# A nanobody at the edge of a DUF3467 strand

The starting design was a 124-residue nanobody aimed at a bacterial DUF3467 domain-containing protein. All structures and binding effects described here were computed rather than measured.

Target sequence: MPGVGDEVPDFYTDQFVMSLSPYGVTCIFYLTSPEPPPPGQPPARKELVRLRMSLEHAKVMAMLMRRQLKEYEHESGATIAIPFALYRDLDLSPDDW

Starting nanobody: QVQLVESGGGLVQAGGSLTLSCVASGRTANIEAMGWFRQAPGKEREFVAAIRALTSITNYADSVKGRFTISRDDAKNTVYLQMNSLKPEETAVYYCAATEYFVFYFYPEDFKYWGQGTQVTVSS

Backbone model:
Amino acid sequence: MPGVGDEVPDFYTDQFVMSLSPYGVTCIFYLTSPEPPPPGQPPARKELVRLRMSLEHAKVMAMLMRRQLKEYEHESGATIAIPFALYRDLDLSPDDW
Amino acid sequence: QVQLVESGGGLVQAGGSLTLSCVASGRTANIEAMGWFRQAPGKEREFVAAIRALTSITNYADSVKGRFTISRDDAKNTVYLQMNSLKPEETAVYYCAATEYFVFYFYPEDFKYWGQGTQVTVSS
């Protein structure tokens, strides 16, 4: 195997869970299975990584991600489409953008 | 540090109604969502309904949409599941559950707190 300390893990992720406390933010990232789940069940998923950061770092990361994505939309002339059902299921509003 | 106690289960005829209650006590301030799962004999625990603590946004399994309604009373730290037009295949133990995570989907393993369960039996 290549040298362990020299490689950075590289993941594709399509789902996460998050918790926040006065001591920081925890994000757990997953990859969902492409196989259809049994009826009435969510997709199977595999945990990839847990990231923990300070509240301050998480805030900066969120602001920079939002700014970069807004610039992408402006420069491309296109809106990154989010299905309406996803807004409802994730407790989000288009106005939060 | 959170305790959940269900009540309201029982025997009902197909097409009937029941209301389940779940009282939460302890350190409830960090709860992001509460909800209901059910488990029929020999089957895995499946999601039924959830309500998010801050916004009261509700989510339902497709199989119960339009028939079940989840609600809460913050003054009593209580979550309710109104079940109408019950079907025999909905016979199961119903569990109240709570999570401190903001979640995309309602996986049982993301819920830290569980009640002991209440039996619902729907006779044909």

Residues are numbered sequentially along each chain, not by an antibody scheme.

The nanobody's CDR3 lay along the target strand running from Q15 to S19, with binder F102 making a backbone hydrogen bond to target M18. Further along CDR3, Y105 and Y107 met the target loop containing P42 and P43, while E109 and D110 formed salt bridges with target R45. From CDR2, I57 rested against target D91, just beyond a helix.

## CDR3 and its surroundings

The first mutant was Y107V. The binder's tyrosine had rested against target Q15, P42, P43 and R45, hydrogen bonding to Q15 and the backbone of P43. Binding dropped sharply, per the model, and the nanobody could no longer be placed with confidence. Valine probably lacked the reach and the hydroxyl to span this site.

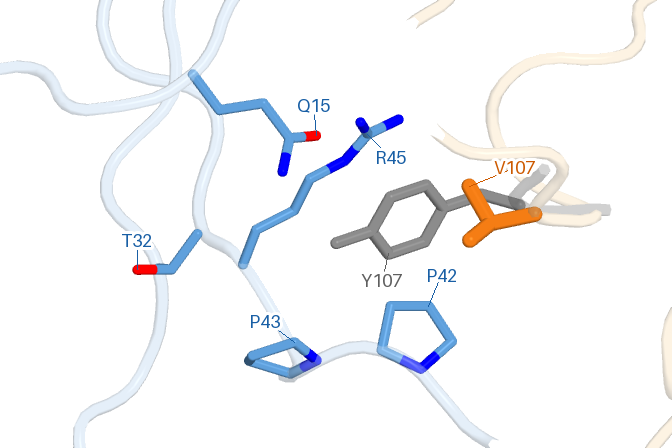
Y107V near target Q15, P42, P43 and R45, with the old side chain in gray, the new one in orange and the target in blue. These views use one predicted model apiece and draw its polar contacts as dashes; a bond that most other predictions lack is treated as absent in the text.

F104M replaced a binder ring that touched target Q15, F16 and L90. In the computational screen, it was predicted to strengthen binding. The methionine kept Q15 and F16, though not L90 in this model, and its flexible chain may have fitted beside the strand more comfortably. This mutant became the parent sequence, the running best on which the next mutations were made.

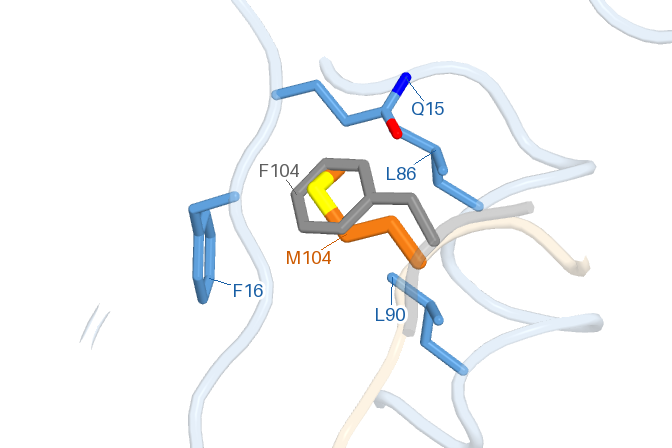
F104M among target Q15, F16, L86 and L90.

Y101T and Y107T came together. Binder Y101 had covered target V17, M18, S19 and I28, while Y107 spanned Q15, P42, P43 and R45. The mutant's predicted affinity decreased steeply, and no reliable bound arrangement emerged. Shortening residue 107 again was a plausible cause, though the two mutations could not be separated.

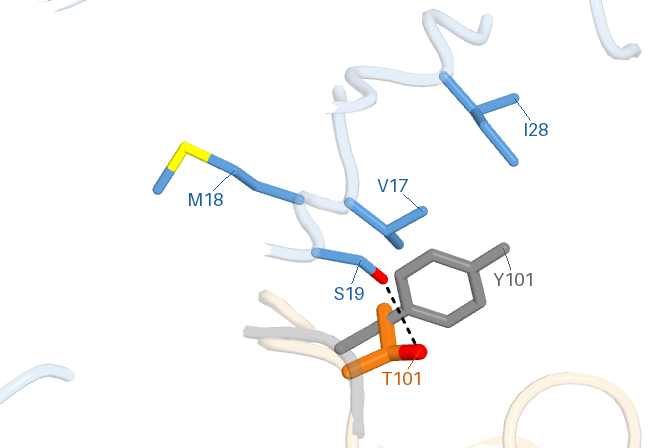
Y101T beside target V17, M18, S19 and I28.

The next mutant paired R52Y with F102T. In CDR2, R52 had hydrogen bonded to the backbone of target D89, while the F102 ring touched M18 and L90. Relative to the parent sequence, the pair made the nanobody a poorer predicted binder. Y52 only grazed D89 and L90, and T102 kept its hold on M18 but lost L90. Either loss could have mattered.

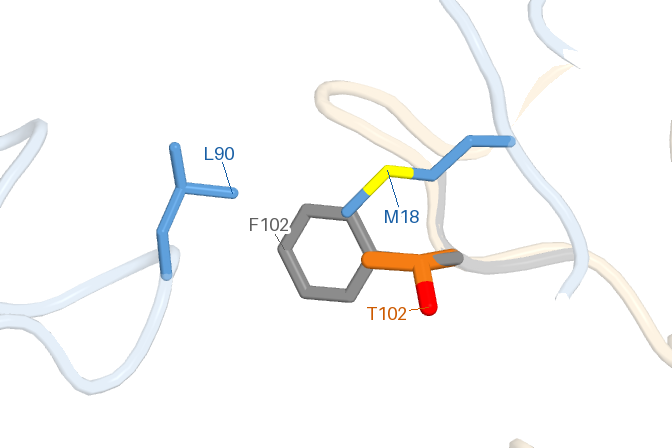
F102T next to target M18 and L90.

Y101S and Y105V removed two binder tyrosines, one lying over target V17, M18, S19 and I28, the other against Q15. Modelled binding rose. S101 hydrogen bonded to S19, V105 just brushed Q15 and P42, and binder F102 gained contact with target F16. Smaller side chains may have let CDR3 settle against the strand, although neither mutation could take the credit alone. Both joined F104M in the parent sequence.

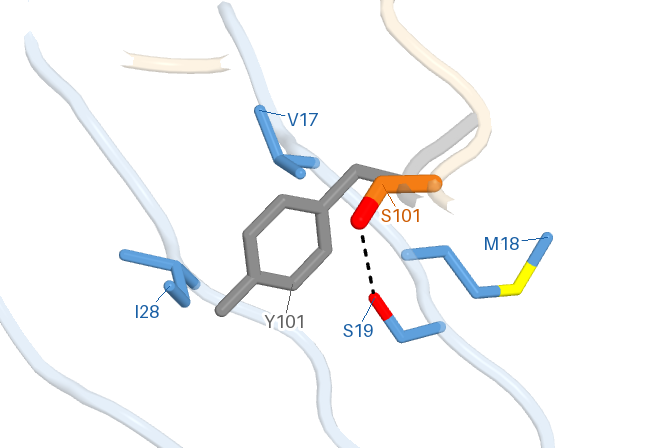
Y101S with target V17, M18, S19 and I28.

M104F put the original ring back in place of the methionine, which in this parent reached target Q15, F16 and L90. The reversal was predicted to weaken binding. Phenylalanine kept F16 and L90 but lost Q15. Methionine had now come out ahead in two backgrounds, suggesting that the site suited a pliable side chain.

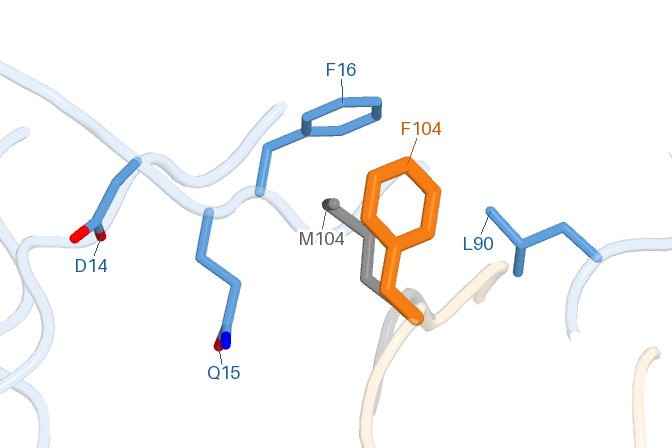
M104F among target D14, Q15, F16 and L90.

## CDR2 and the end of the target helix

I57N changed the binder residue resting against target D91. The mutant's computed affinity increased. Asparagine touched the same aspartate, so the contacts alone did not explain the gain, but a neutral amide is plausibly a better neighbor for a carboxylate than a hydrocarbon is. I57N was carried into the parent sequence.

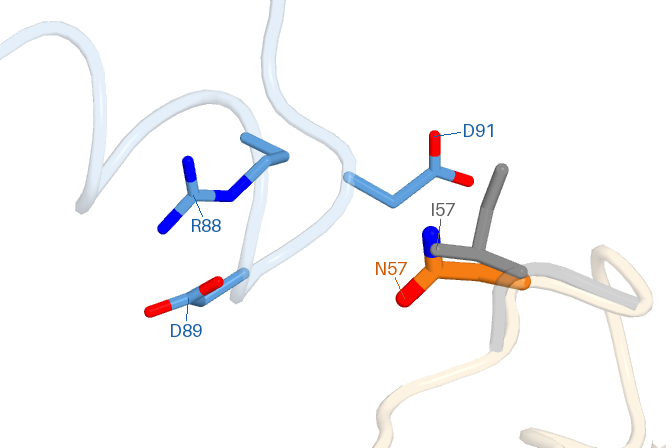
I57N near target R88, D89 and D91.

L54R and N57A were then combined. Binder L54 had no consistent contact with the target, while N57 sat against D91. Together they left the nanobody a roughly equivalent binder in the predictions. R54 formed salt bridges with target D91 and D96 and hydrogen bonded to the D91 backbone. A57 still touched D91, and binder F102 picked up L90. The new charge pairs may have offset the lost amide, or simply been worth little. The parent sequence stayed as it was.

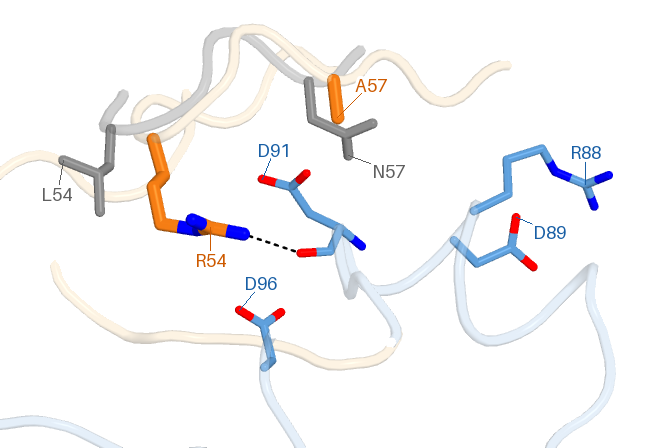
N57A and L54R with target R88, D89, D91 and D96.

## Across the strand, the loop and the helix

S101V and V105Q altered the binder serine that hydrogen bonded to target S19 and the valine that skimmed Q15 and P42. Binding dropped, according to the model. V101 leaned on V17 and S19 without the hydrogen bond, and Q105 made only glancing contact with Q15, P42 and P43. Binder Y107 regained a hydrogen bond to Q15. Losing the serine hydroxyl was a plausible cost, though this pair did not isolate it.

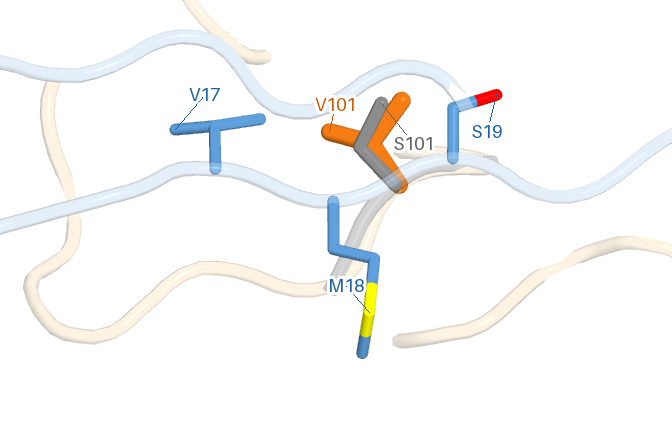
S101V against target V17, M18 and S19.

E109R and D110E changed the two binder acids that formed salt bridges with target R45. The screen predicted that they would weaken binding severely, and it found no dependable placement for the nanobody. An arginine at 109 would be expected to repel R45, and the longer acid at 110 may also have fitted poorly.

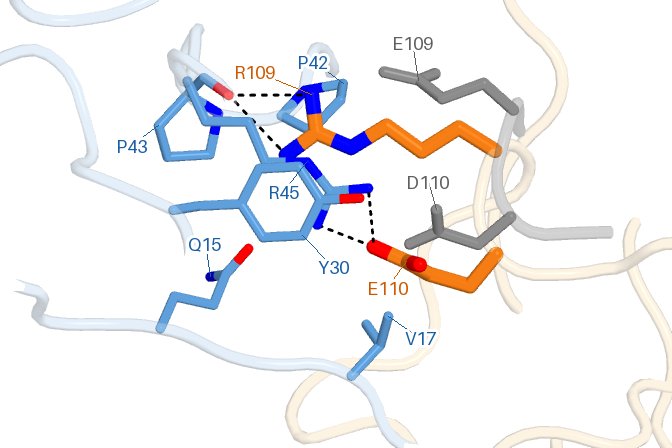
E109R and D110E near target Y30, P43 and R45.

N57D swapped the binder's amide beside target D91 for a carboxylate. The predicted affinity decreased. D57 still touched D91, now bringing like charges together, and a new contact between binder E46 and target G40 did not make up the difference. Since asparagine and aspartate are nearly the same shape, repulsion was the likely reason.

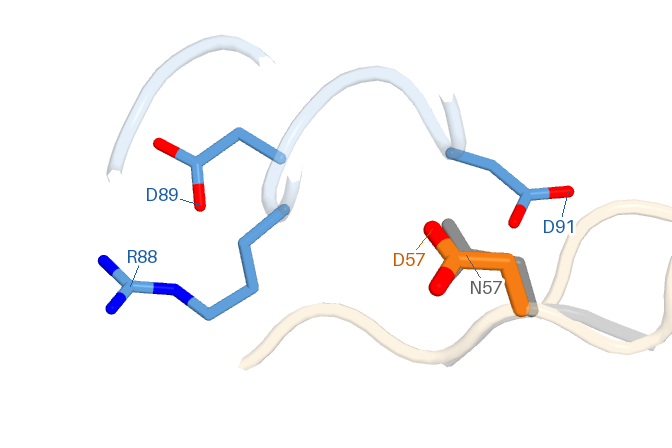
N57D beside target R88, D89 and D91.

S101P changed only the binder's hydrogen-bonding partner for target S19. Compared with the parent sequence, it made the nanobody a much poorer predicted binder. Proline touched V17 and S19 but offered no hydroxyl. Its ring may also have constrained the backbone just before F102, where CDR3 paired with the target strand.

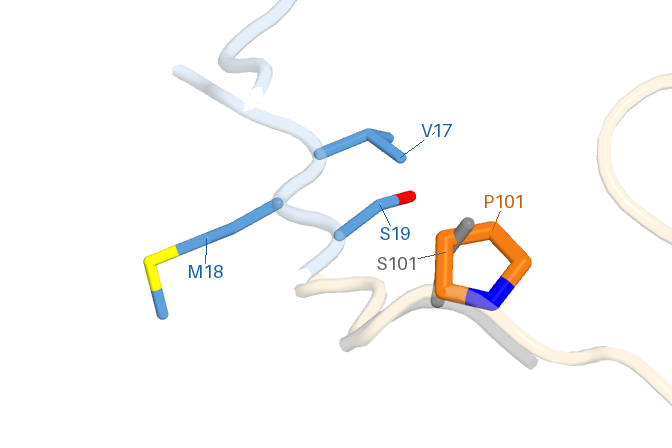
S101P alongside target V17, M18 and S19.

D110S removed one of the binder's charged partners for target R45. Modelled binding fell a long way. Serine still hydrogen bonded to R45, and E109 was still present, which suggested that position 110 needed a charge of its own.

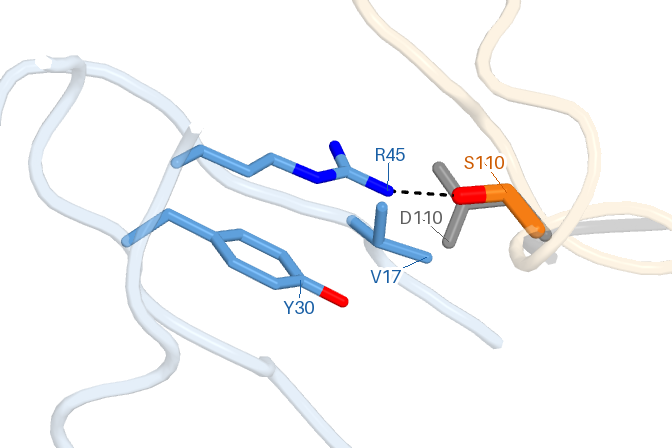
D110S with target V17, Y30 and R45.

F102L and Y107N replaced two binder aromatics. F102 had lain against target F16 and M18, and Y107 against Q15, P42 and R45, with a hydrogen bond to the P43 backbone. The pair was predicted to weaken binding greatly. L102 kept M18 and the backbone pairing but lost F16, while N107 retained only P42 and R45. Binder N59 also lost its hydrogen bond to the backbone of target D89. Both replacements were probably too small, though their shares of the loss were unclear.

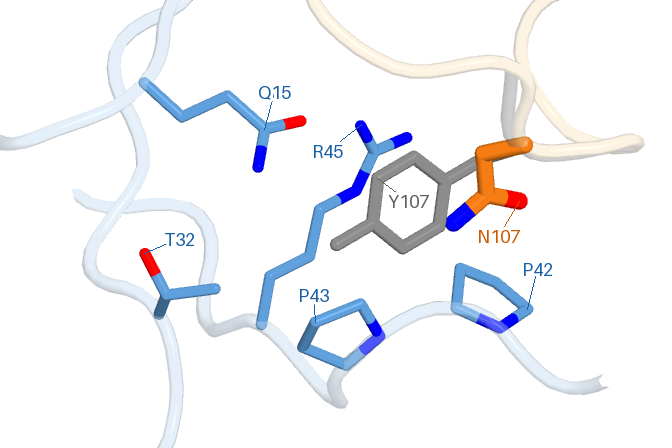
Y107N among target Q15, P42, P43 and R45.

F102W enlarged the binder ring that touched target F16 and M18. The mutant's computed affinity was about maintained. Tryptophan preserved those contacts and the backbone hydrogen bond, and also reached L90. The site apparently had room for a larger aromatic without rewarding it, and the parent sequence kept phenylalanine.

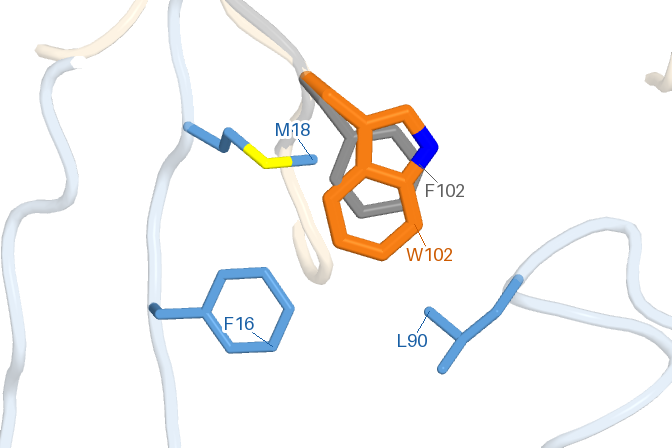
F102W with target F16, M18 and L90.

Y107P took away, on its own, the binder tyrosine spanning target Q15, P42, P43 and R45. This made the nanobody a far poorer binder than the parent sequence in the model. Proline managed only a faint touch on R45. Like valine, threonine and asparagine, it was probably too short to bridge the target's strand and loop.

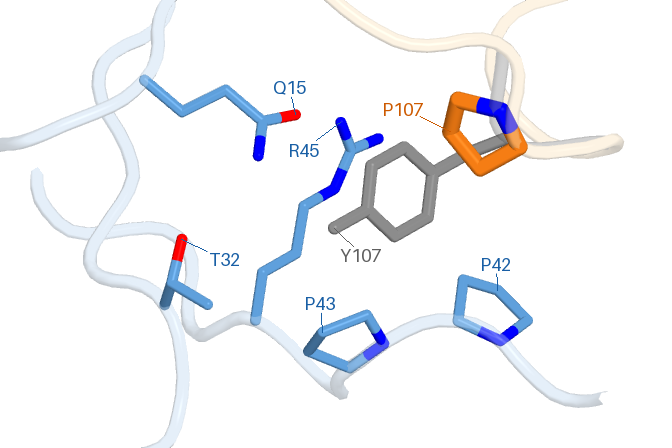
Y107P near target Q15, P42, P43 and R45.

R52Y returned, this time with S101R. Binder R52 had hydrogen bonded to the backbone of target D89, and S101 to S19. Predicted binding dropped heavily. Here Y52 kept the bond to D89, and binder N57 gained one to D91, but R101 lay against V17 with no bond to S19. That pointed toward position 101, although R52Y could have contributed.

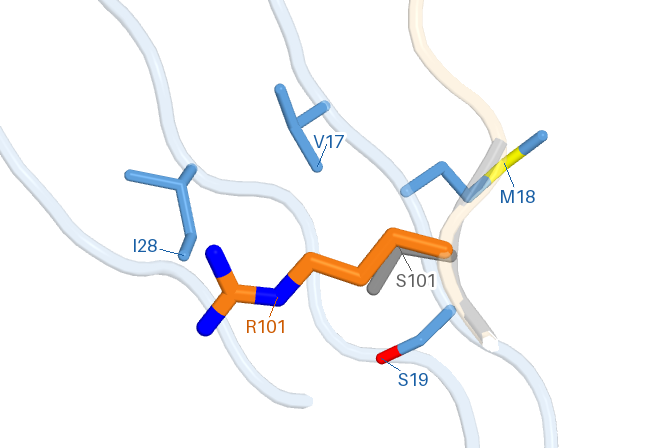
S101R beside target V17, M18, S19 and I28.

R52K kept the positive charge on the binder residue that hydrogen bonded to the backbone of target D89. It was predicted to weaken binding. Lysine made no lasting contact with the target, suggesting that charge alone could not replace the reach and hydrogen-bonding geometry of arginine.

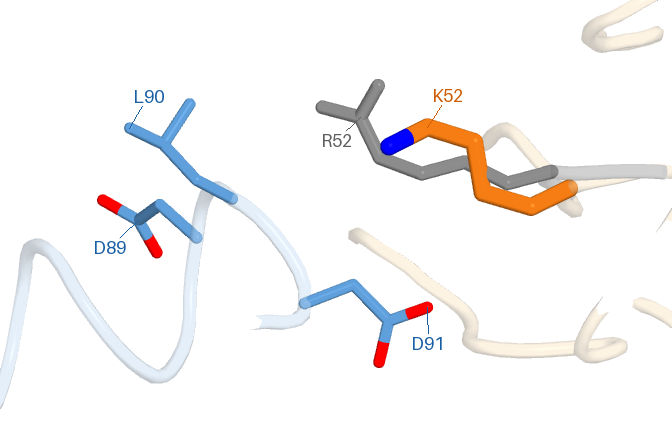
R52K near target D89, L90 and D91.

M104H put a polar ring where the binder's methionine touched target Q15, F16 and L90. The modelled affinity decreased sharply. Histidine retained only L90. Elsewhere, binder R52 gained contact with target D91, while N59 lost its bond to the D89 backbone. Histidine probably combined the stiffness of phenylalanine with a polarity ill suited to this largely hydrophobic spot.

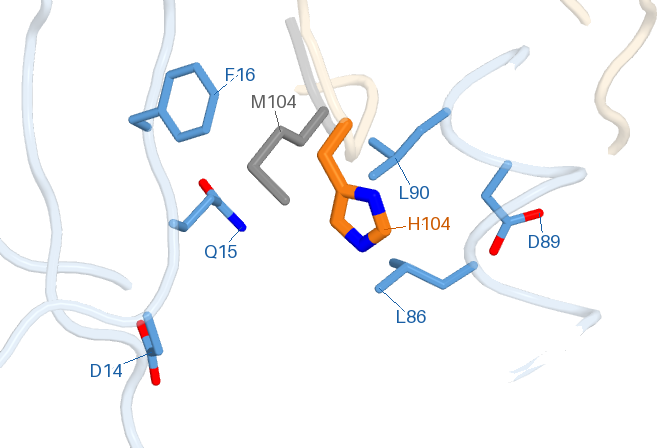
M104H among target Q15, F16, L86 and L90.

## The whole interface

The best design carried I57N, Y101S, F104M and Y105V. It was predicted to bind far better than the starting nanobody, with a confidently modelled interface.

Final nanobody: QVQLVESGGGLVQAGGSLTLSCVASGRTANIEAMGWFRQAPGKEREFVAAIRALTSNTNYADSVKGRFTISRDDAKNTVYLQMNSLKPEETAVYYCAATESFVMVFYPEDFKYWGQGTQVTVSS

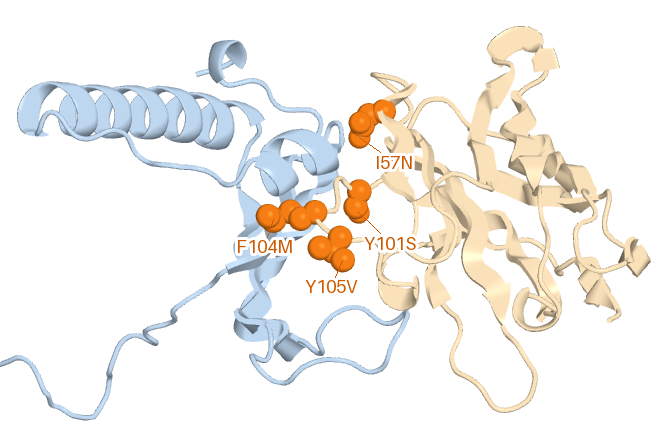
The final complex, with the target in pale blue, the binder in pale orange and the side chains that differ from the start as orange spheres.

Along the target strand, the predictions favor backbone pairing with M18 from an aromatic binder residue at 102, either phenylalanine or tryptophan. They favor a flexible, hydrophobic methionine at 104 against target Q15, F16 and L90, and a small serine at 101 for hydrogen bonding to S19. Valine at 105 contributed little contact and was favored only in company with that serine.

Around target P42, P43 and R45, they favor tyrosine at binder position 107 and acids at 109 and 110, with the evidence for charge clearest at 110. Near target D89 and D91, they favor arginine at 52 and a neutral, polar asparagine at 57.

The changes to avoid, on these predictions, are shortening residue 107, removing the charge at 110, placing proline at 101 or phenylalanine or histidine at 104, and setting an acid at 57 beside the target's D91.